Q: The target is gluconokinase from Lachancea: MTSGSSRSKVIVLAGTAGTGKSTIAAKLVDLYKASYPGLGFLEGDTVHPPENIEKMSHGVPLTDDDRWGWLQKVSELSAQSSRDHSGLWVVTCSSLKKKYRDLMRSHRPETDFYFLFLFADRLLILDRVTKREGHFMKANMINSQFSDLMLPEPDEDLASTVDVDNKSVEQVVQECHADLKTFVTE

The starting design is a 69-residue minibinder: QKNYELFAAPLENEDGEIEERGFLRIEGKLEVEFESAEELFEYVAELARQGYPPPPPEKLMKLMRVVFQ

In silico complex, binder last:
């Protein structure tokens, strides 16, 4: 591809609950919006169909079949938003399993998806969430997410992991930027 | 009767811009902000386990549209 090629790009901020996906997404939007006018981000969990929302509202785990249609929709909407807004979009999505990443990539093959995982130690997340006032986030949900978590291997293209433990938001953002630098500037 | 409220409220962010932020209030007393859709669903599910009926999906979808547009 030549300089100035216009493939749509999507940054997927992934990882378990408690890693700060939405906060980092907002900061990355701020960082890149001068280069990508109109850039915003989509919370992937906002686009679940009503059937999934009903299950989640009652604490019923979603199956892979329940997630399939949702992930297709996330892929579609984020790819479209990228094309509609200067060629880049950000989405948060707990695409914990590799087959979910593969689905999103294959569903919109004209779009480049970069999966940036935010990772935090399970025990530190559990300690943090149990100390919050009104601590509603359940240990069993965190444990379930970690059992599903498949971080990208070093050889997975357009994917990386940033450890968030013992780092400021600004430090995490700078590490994310370092990983994304080639993807977003070219 | 066990109940809680879900609502959005306009608050000023660090840049001086007004944004809609999402909250829940349990039995008129305890207020907790949800900062992501993931947190919202976790909170609603936990409250359901504690015997607080969840709102219909349509209400959650509408709230998320206001807060997380």
């Amino acid at each position: 591809m030549t300089s100035g090629s216009s493939r749509s790009k999507v940054i997927v901020l992934a990882g378990t609950a408690g890693t700060g996906k939405s906060t980092i997404a907002a900061k990355l939007v701020d960082l890149y919006k001068a280069s990508y006018p109109g850039l915003g981000f989509l919370e992937g969990d906002t686009v679940h169909p009503p059937e999934n929302i009903e299950k989640m509202s009652h604490g019923v785990p979603l199956t892979d079949d329940d997630r399939w249609g949702w992930l297709q929709k996330v892929s579609e909407l984020s790819a479209q938003s990228s094309r509609d807004h200067s060629g880049l979009w950000v989405v948060t999505c707990s695409s914990l399993k590799k087959k979910y990443r593969d689905l999103m990539r294959s569903h919109r093959p004209e779009t480049d998806f970069y999966f940036l995982f935010l990772f935090a130690d399970r025990l530190l997340i559990l300690d943090r969430v149990t100390k919050r006032e009104g601590h509603f986030m359940k240990a069993n949900m965190i444990n379930s997410q970690f059992s599903d978590l498949m971080l990208p291997e070093p050889d997975e293209d357009l994917a990386s992991t940033v450890d968030v433990d013992n780092k400021s938001v600004e430090q995490v953002v700078q590490e994310c930027h370092a990983d994304l630098k080639t993807f977003v500037t070219e | 009767q066990k109940n809680y409220e879900l609502f959005a409220a306009p608050l000023e962010n660090e840049d001086g811009e007004i944004e809609e932020r999402g909250f829940l209030r349990i039995e008129g007393k305890l207020e907790v902000e949800f900062e992501s859709a993931e947190e919202l669903f976790e909170y609603v599910a936990e409250l359901a386990r504690q015997g607080y009926p969840p709102p219909p999906p349509e209400k959650l979808m509408k709230l998320m549209r206001v807060v997380f547009q």

Where does it sit?

A: Its first helix lies against target Lys21, Asp45, Met56, Phe136 and Met141, while its second covers target Thr46, Pro50 and Ile53. All structures and binding effects here are computed, not measured.

Q: Estimate whether the binder mutation p.Ala8Val improves, impairs or maintains binding.

A: It likely impairs it severely. Ala8, in the first strand, has no stable target contact, and the mutant cannot be placed reliably on the target. The contacts don't explain this, though valine may crowd the binder's own fold.

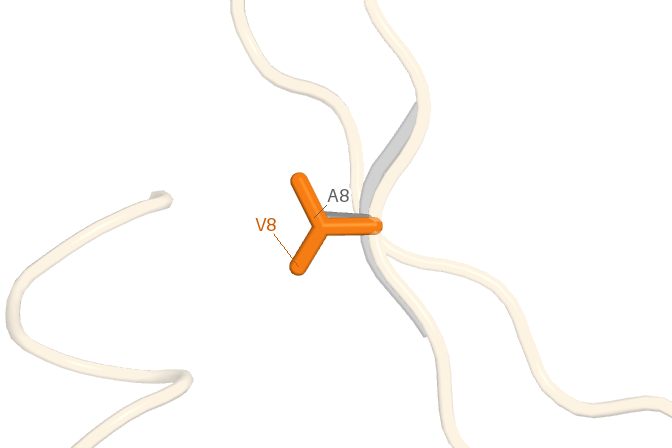
p.Ala8Val on the earlier pose, with the old side chain gray, the new one orange, and no target residue (blue elsewhere) near enough to draw. These views use one predicted model apiece and draw its polar contacts as dashes; the text counts only contacts that most of the models share.

Q: Would you expect p.Pro57Val to loosen the binder's hold?

A: No, the predicted hold tightens, and this becomes the working design. In the second helix, valine meets target Pro50, Ile53 and Glu54 just as proline does. It may fit that patch better or ease a backbone constraint.

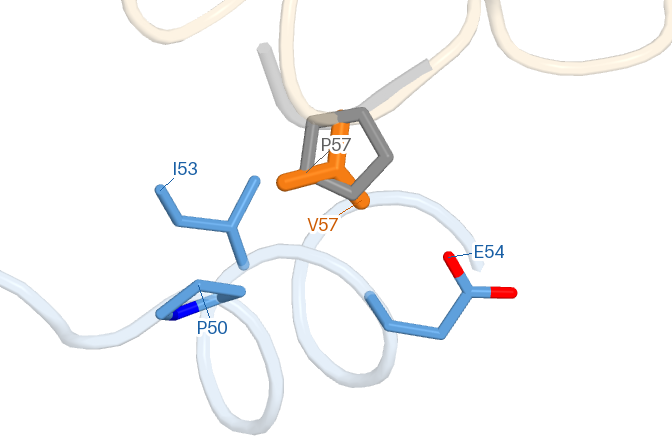
p.Pro57Val beside target Pro50, Ile53 and Glu54.

Q: How does p.Val32Asn + p.Glu42Ser look for binding?

A: Very poor; predicted binding deteriorates sharply, with no dependable placement. Beforehand, third-strand Val32 grazes target Gly134 and first-helix Glu42 rests on target Met141. A polar residue at 32 or a shorter one at 42 could be responsible.

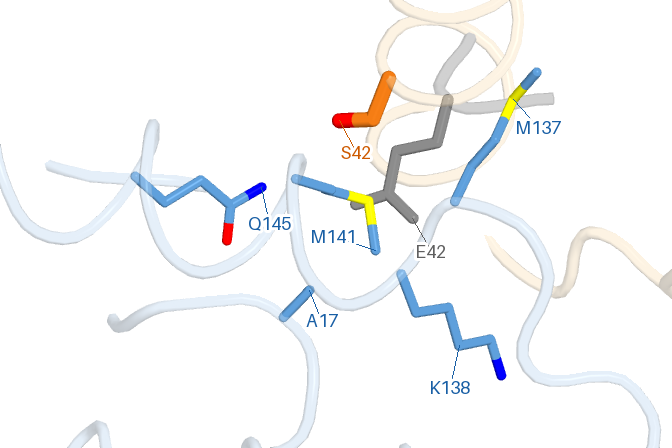
p.Glu42Ser amid target Met137, Lys138, Met141 and Gln145.

Q: What does p.Glu35Ala + p.Val66Ala do to affinity?

A: It lowers the predicted affinity. Loop residue Glu35 brushes target Glu43 and Arg132, whereas alanine reaches only Glu43. Position 66, in the second helix, has no lasting contact either way. Losing a negative charge near arginine may hurt, but this pair cannot establish that.

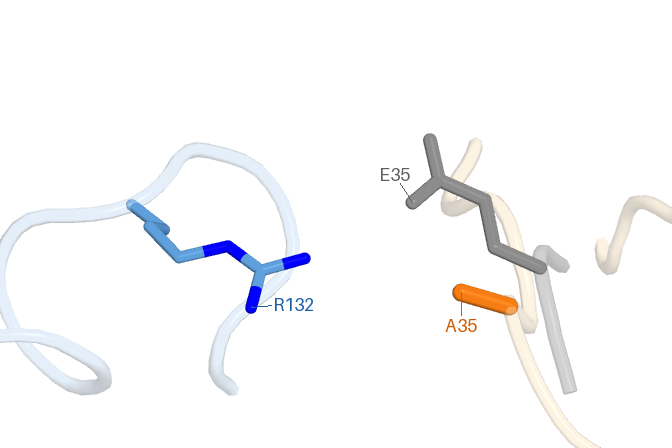
p.Glu35Ala near target Arg132.

Q: True or false: p.Tyr43Leu + p.Ala45Ile makes a weaker binder.

A: True, it is predicted to be weaker. In the first helix, position 43 trades target Phe136 and Met137 for Lys138, while the bulkier Ile45 presses on target Met56, Gly59 and Pro61. Binder Glu46, Val57 and Phe68 also lose contacts, suggesting that the whole binder shifts.

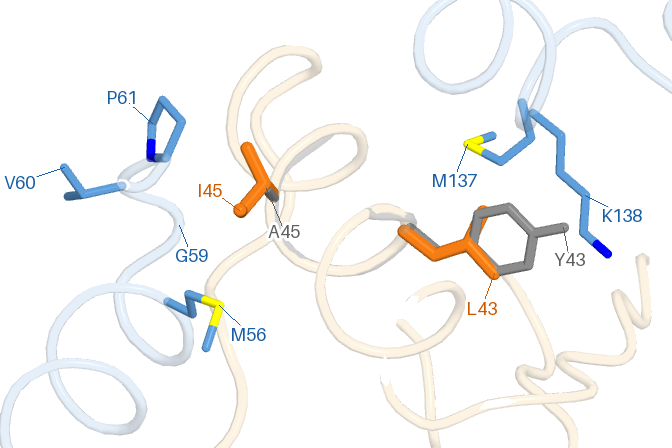
p.Tyr43Leu + p.Ala45Ile, with the old binder overlaid on the new pose, near target Met56, Gly59, Pro61, Met137 and Lys138.

Q: What is your estimate for p.Ser36Tyr + p.Met64Gln?

A: It likely impairs binding greatly, leaving no convincing arrangement. In the working design, loop residue Ser36 skims target Ser22 and Glu43, and second-helix Met64 lies on target Thr46. Tyrosine may be too large, or glutamine too polar.

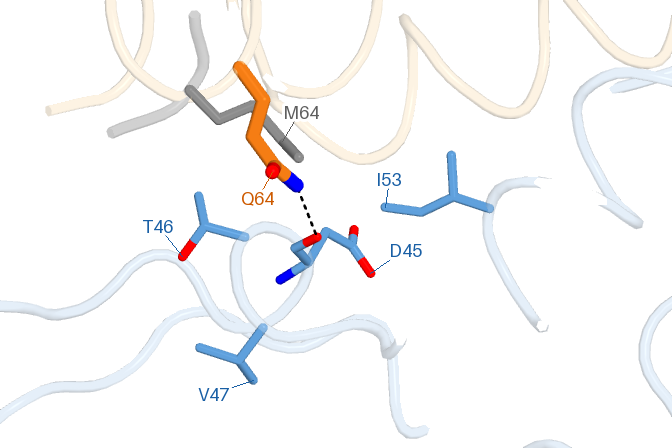
p.Met64Gln near target Asp45, Thr46, Val47 and Ile53.

Q: Would you expect p.Phe41Leu to loosen the hold?

A: No, the modelled hold tightens, and the working design takes this mutation. In the first helix, leucine keeps target Asp45 and Met56 but gives up Ile53. Binder Val32 gains target Glu133, while binder Phe68 leaves target Thr46. A smaller hydrophobic side chain may let the helix settle better.

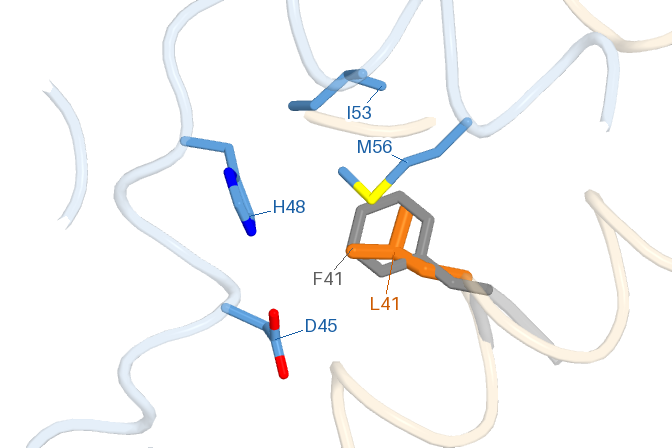
p.Phe41Leu among target Asp45, His48, Ile53 and Met56.

Q: How does p.Ala48Ile look?

A: Very poor; expected binding falls steeply. Ala48, in the first helix, sits against target His58, and the mutant finds no reliable seat. There is probably too little room for a branched side chain.

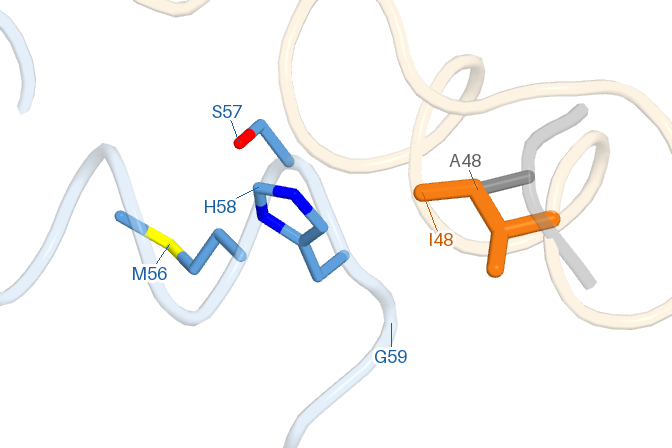
p.Ala48Ile facing target Met56, Ser57, His58 and Gly59.

Q: What does p.Glu38Pro do to affinity?

A: It lowers computed affinity drastically, and the binder's placement becomes uncertain. Glu38 touches target Ala17 and forms a salt bridge with target Lys21, despite the like charge of target Asp45 nearby. Proline cannot make that bridge and may also distort the first helix.

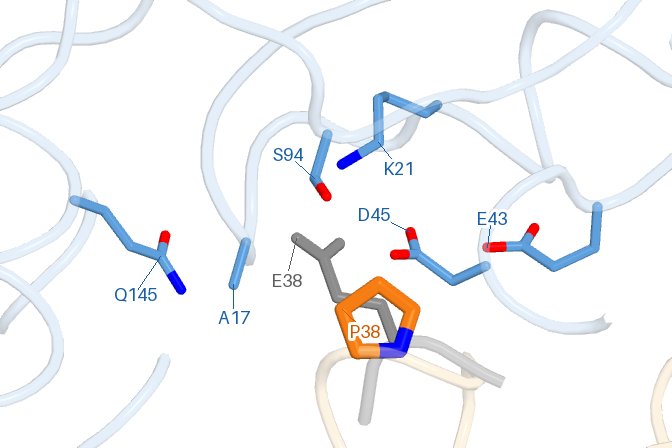
p.Glu38Pro among target Ala17, Lys21, Asp45, Ser94 and Gln145.

Q: True or false: p.Glu35Ala alone weakens binding.

A: True, predicted binding becomes far weaker. In the current working design, Glu35 forms a salt bridge with target Arg132, which alanine only grazes. Binder Val32 and Glu46 also lose target Glu133 and Met137, respectively. The earlier design lacks this bridge, which may explain the smaller penalty with p.Glu35Ala + p.Val66Ala.

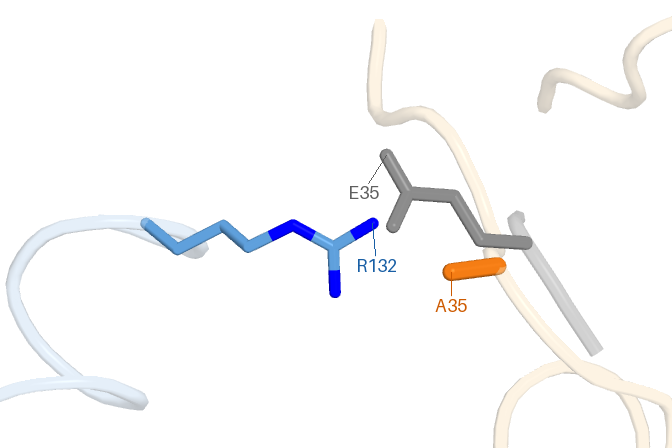
p.Glu35Ala alone, beside target Arg132.

Q: Estimate the effect of p.Val32Ile + p.Pro55Ala.

A: It likely improves binding, and both mutations join the working design. Position 32 moves from target Glu133 to Gly134, and Ala55 brushes target Ser57 from a loop where proline has no steady contact. Binder Leu30 picks up target Glu133 and binder Glu39 gains a salt bridge to target Lys138, although Leu41 leaves target Asp45. The benefit may come from this resettling, and neither mutation can be credited alone.

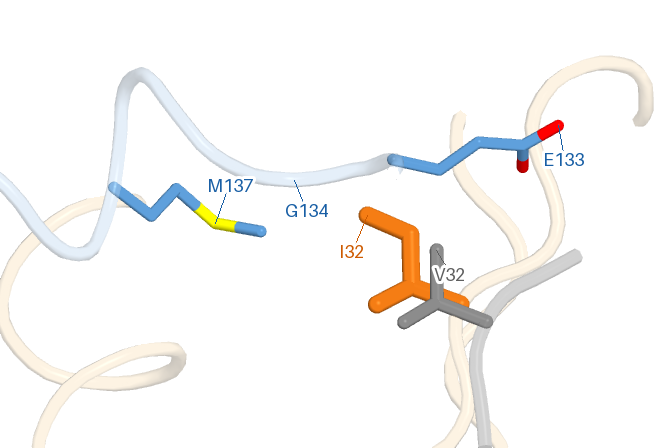
p.Val32Ile beside target Glu133, Gly134 and Met137.

Q: Would you expect p.Leu60Ile to loosen the hold?

A: No, the predicted hold is about the same, so Leu60 stays. Either isomer covers target Ile53 from the second helix. Binder Leu41 regains target Asp45, while binder Leu30, Glu39 and Arg49 lose some packing.

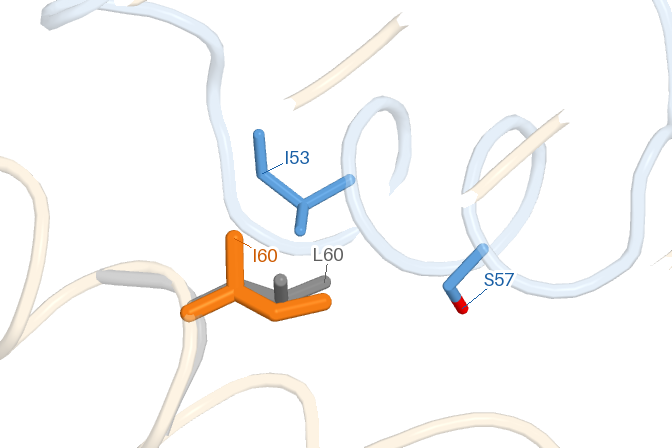
p.Leu60Ile near target Ile53 and Ser57.

Q: How does p.Met61Gln look?

A: Unremarkable, with modelled binding essentially unchanged, and it is not kept. Second-helix Met61 spans target Pro50 and Ile53, while glutamine retains only Ile53. Binder Leu30 and Met64 lose target Glu133 and Ile53, respectively, so those contacts seem dispensable.

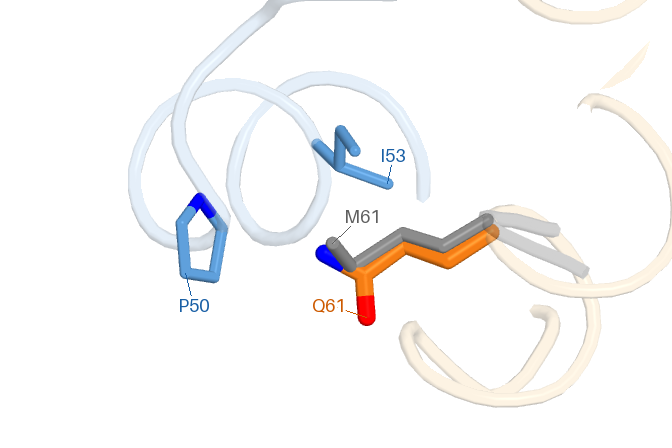
p.Met61Gln beside target Pro50 and Ile53.

Q: What does p.Ser36Arg + p.Leu41Phe do to affinity?

A: It lowers expected affinity. Arg36 leans on target Glu43 but brings positive charge near target Lys21. Phe41 reaches target Asp45, His48 and Ile53 as well as Met56, yet binder Val44, Met64 and Phe68 lose packing. Both repulsion and bulk may contribute, the latter in line with leucine's earlier advantage.

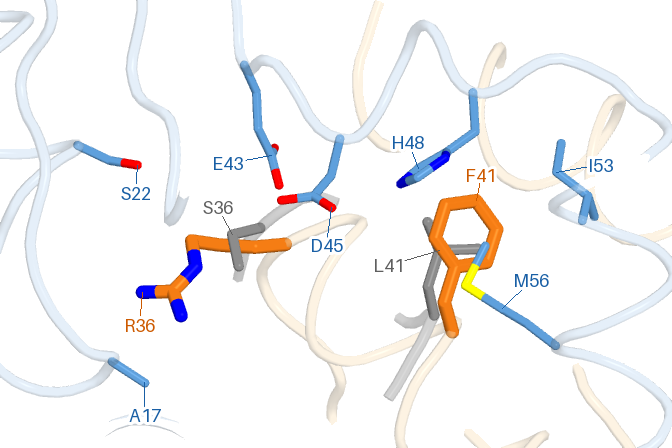
p.Ser36Arg + p.Leu41Phe among target Ser22, Glu43, Asp45, His48, Ile53 and Met56.

Q: True or false: p.Met64Phe makes a weaker binder.

A: False; predicted binding barely shifts, and Met64 stays. Both side chains cover target Thr46 and Ile53, suggesting room for either hydrophobic shape. At target Ser57, a backbone hydrogen bond from binder Ala55 appears as packing from binder Val44 disappears.

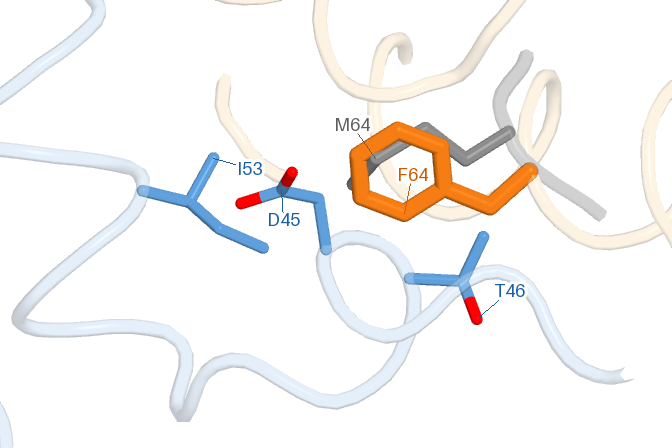
p.Met64Phe near target Asp45, Thr46 and Ile53.

Q: Estimate whether p.Gln69Asn improves, impairs or maintains binding.

A: It likely maintains it, and the working design is unchanged. The binder's terminal Gln69 hydrogen-bonds to target Thr46, while the shorter asparagine makes no stable contact. That bond probably adds little, or is offset by binder Leu41 regaining target Asp45.

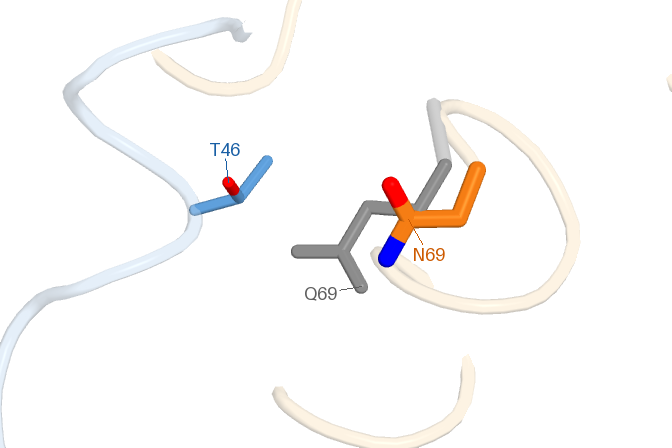
p.Gln69Asn beside target Thr46.

Q: Would you expect p.Glu39Asn + p.Gln50Met to loosen the hold?

A: Yes, the computed hold loosens. In the first helix, Asn39 gives up both the packing and the salt bridge with target Lys138, while position 50 swaps a faint touch on target Phe136 for one on Lys138. Binder Ile32 also leaves target Gly134. The lost bridge is a plausible cause, though it is not isolated.

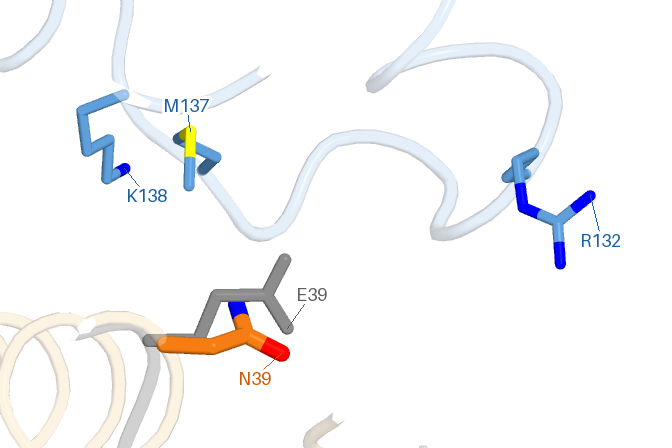
p.Glu39Asn near target Arg132, Met137 and Lys138.

Q: How does p.Glu31Lys + p.Tyr43Trp look?

A: Poor; predicted binding deteriorates. In the third strand, Lys31 loses glutamate's light contact with target Glu133. Trp43 keeps tyrosine's partners, target Met137 and Lys138, but binder Ile32 slips off target Gly134. The contacts don't reveal whether the charge reversal or the larger ring is responsible.

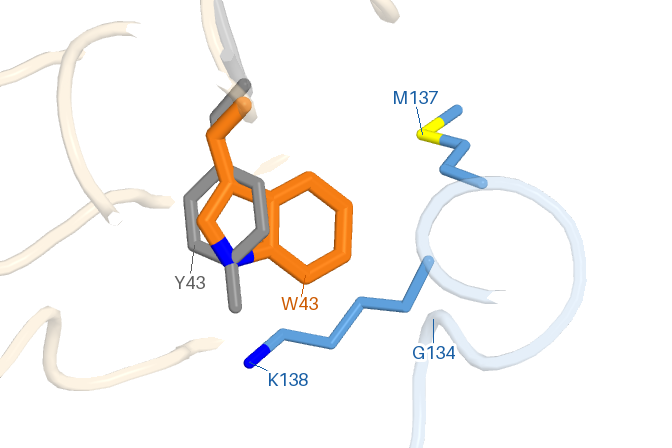
p.Tyr43Trp beside target Gly134, Met137 and Lys138.

Q: Which design is best overall?

A: The one carrying p.Val32Ile + p.Phe41Leu + p.Pro55Ala + p.Pro57Val, which has a confidently modelled interface and is predicted to bind far better than the start: QKNYELFAAPLENEDGEIEERGFLRIEGKLEIEFESAEELLEYVAELARQGYPPAPVEKLMKLMRVVFQ

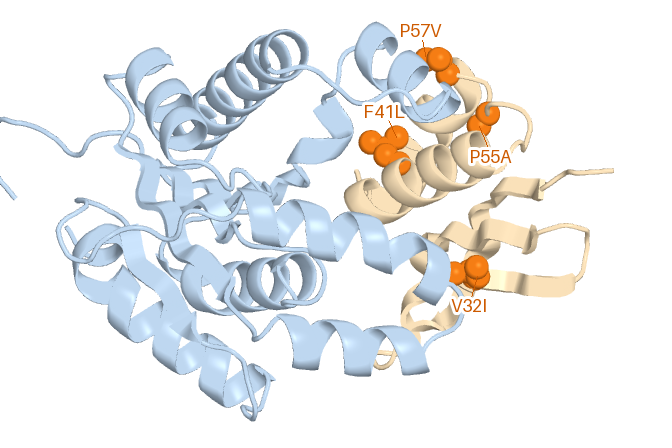
The final complex, with the target pale blue, the binder pale orange and the side chains changed from the start as orange spheres.

Q: What does this target want from a binder?

A: The predictions favor acidic side chains facing its positive charges: binder Glu35 toward target Arg132, Glu38 toward target Lys21 and, less certainly, Glu39 toward target Lys138.

They also favor moderately sized hydrophobic residues, with Leu41 on target Met56 and Val57 on target Pro50, Ile53 and Glu54, plus a small Ala48 against target His58. Binder Ile32 and Ala55 are supported as a pair. Around target Ile53, binder positions 60, 61 and 64 tolerate isoleucine, glutamine and phenylalanine, respectively, without clear gain.

They disfavor removing the salt bridges, putting proline at binder position 38, or adding branched bulk at 8 or 48. Larger residues at 36 and 45 and replacements for Tyr43 also look risky, though that evidence comes only from paired mutations.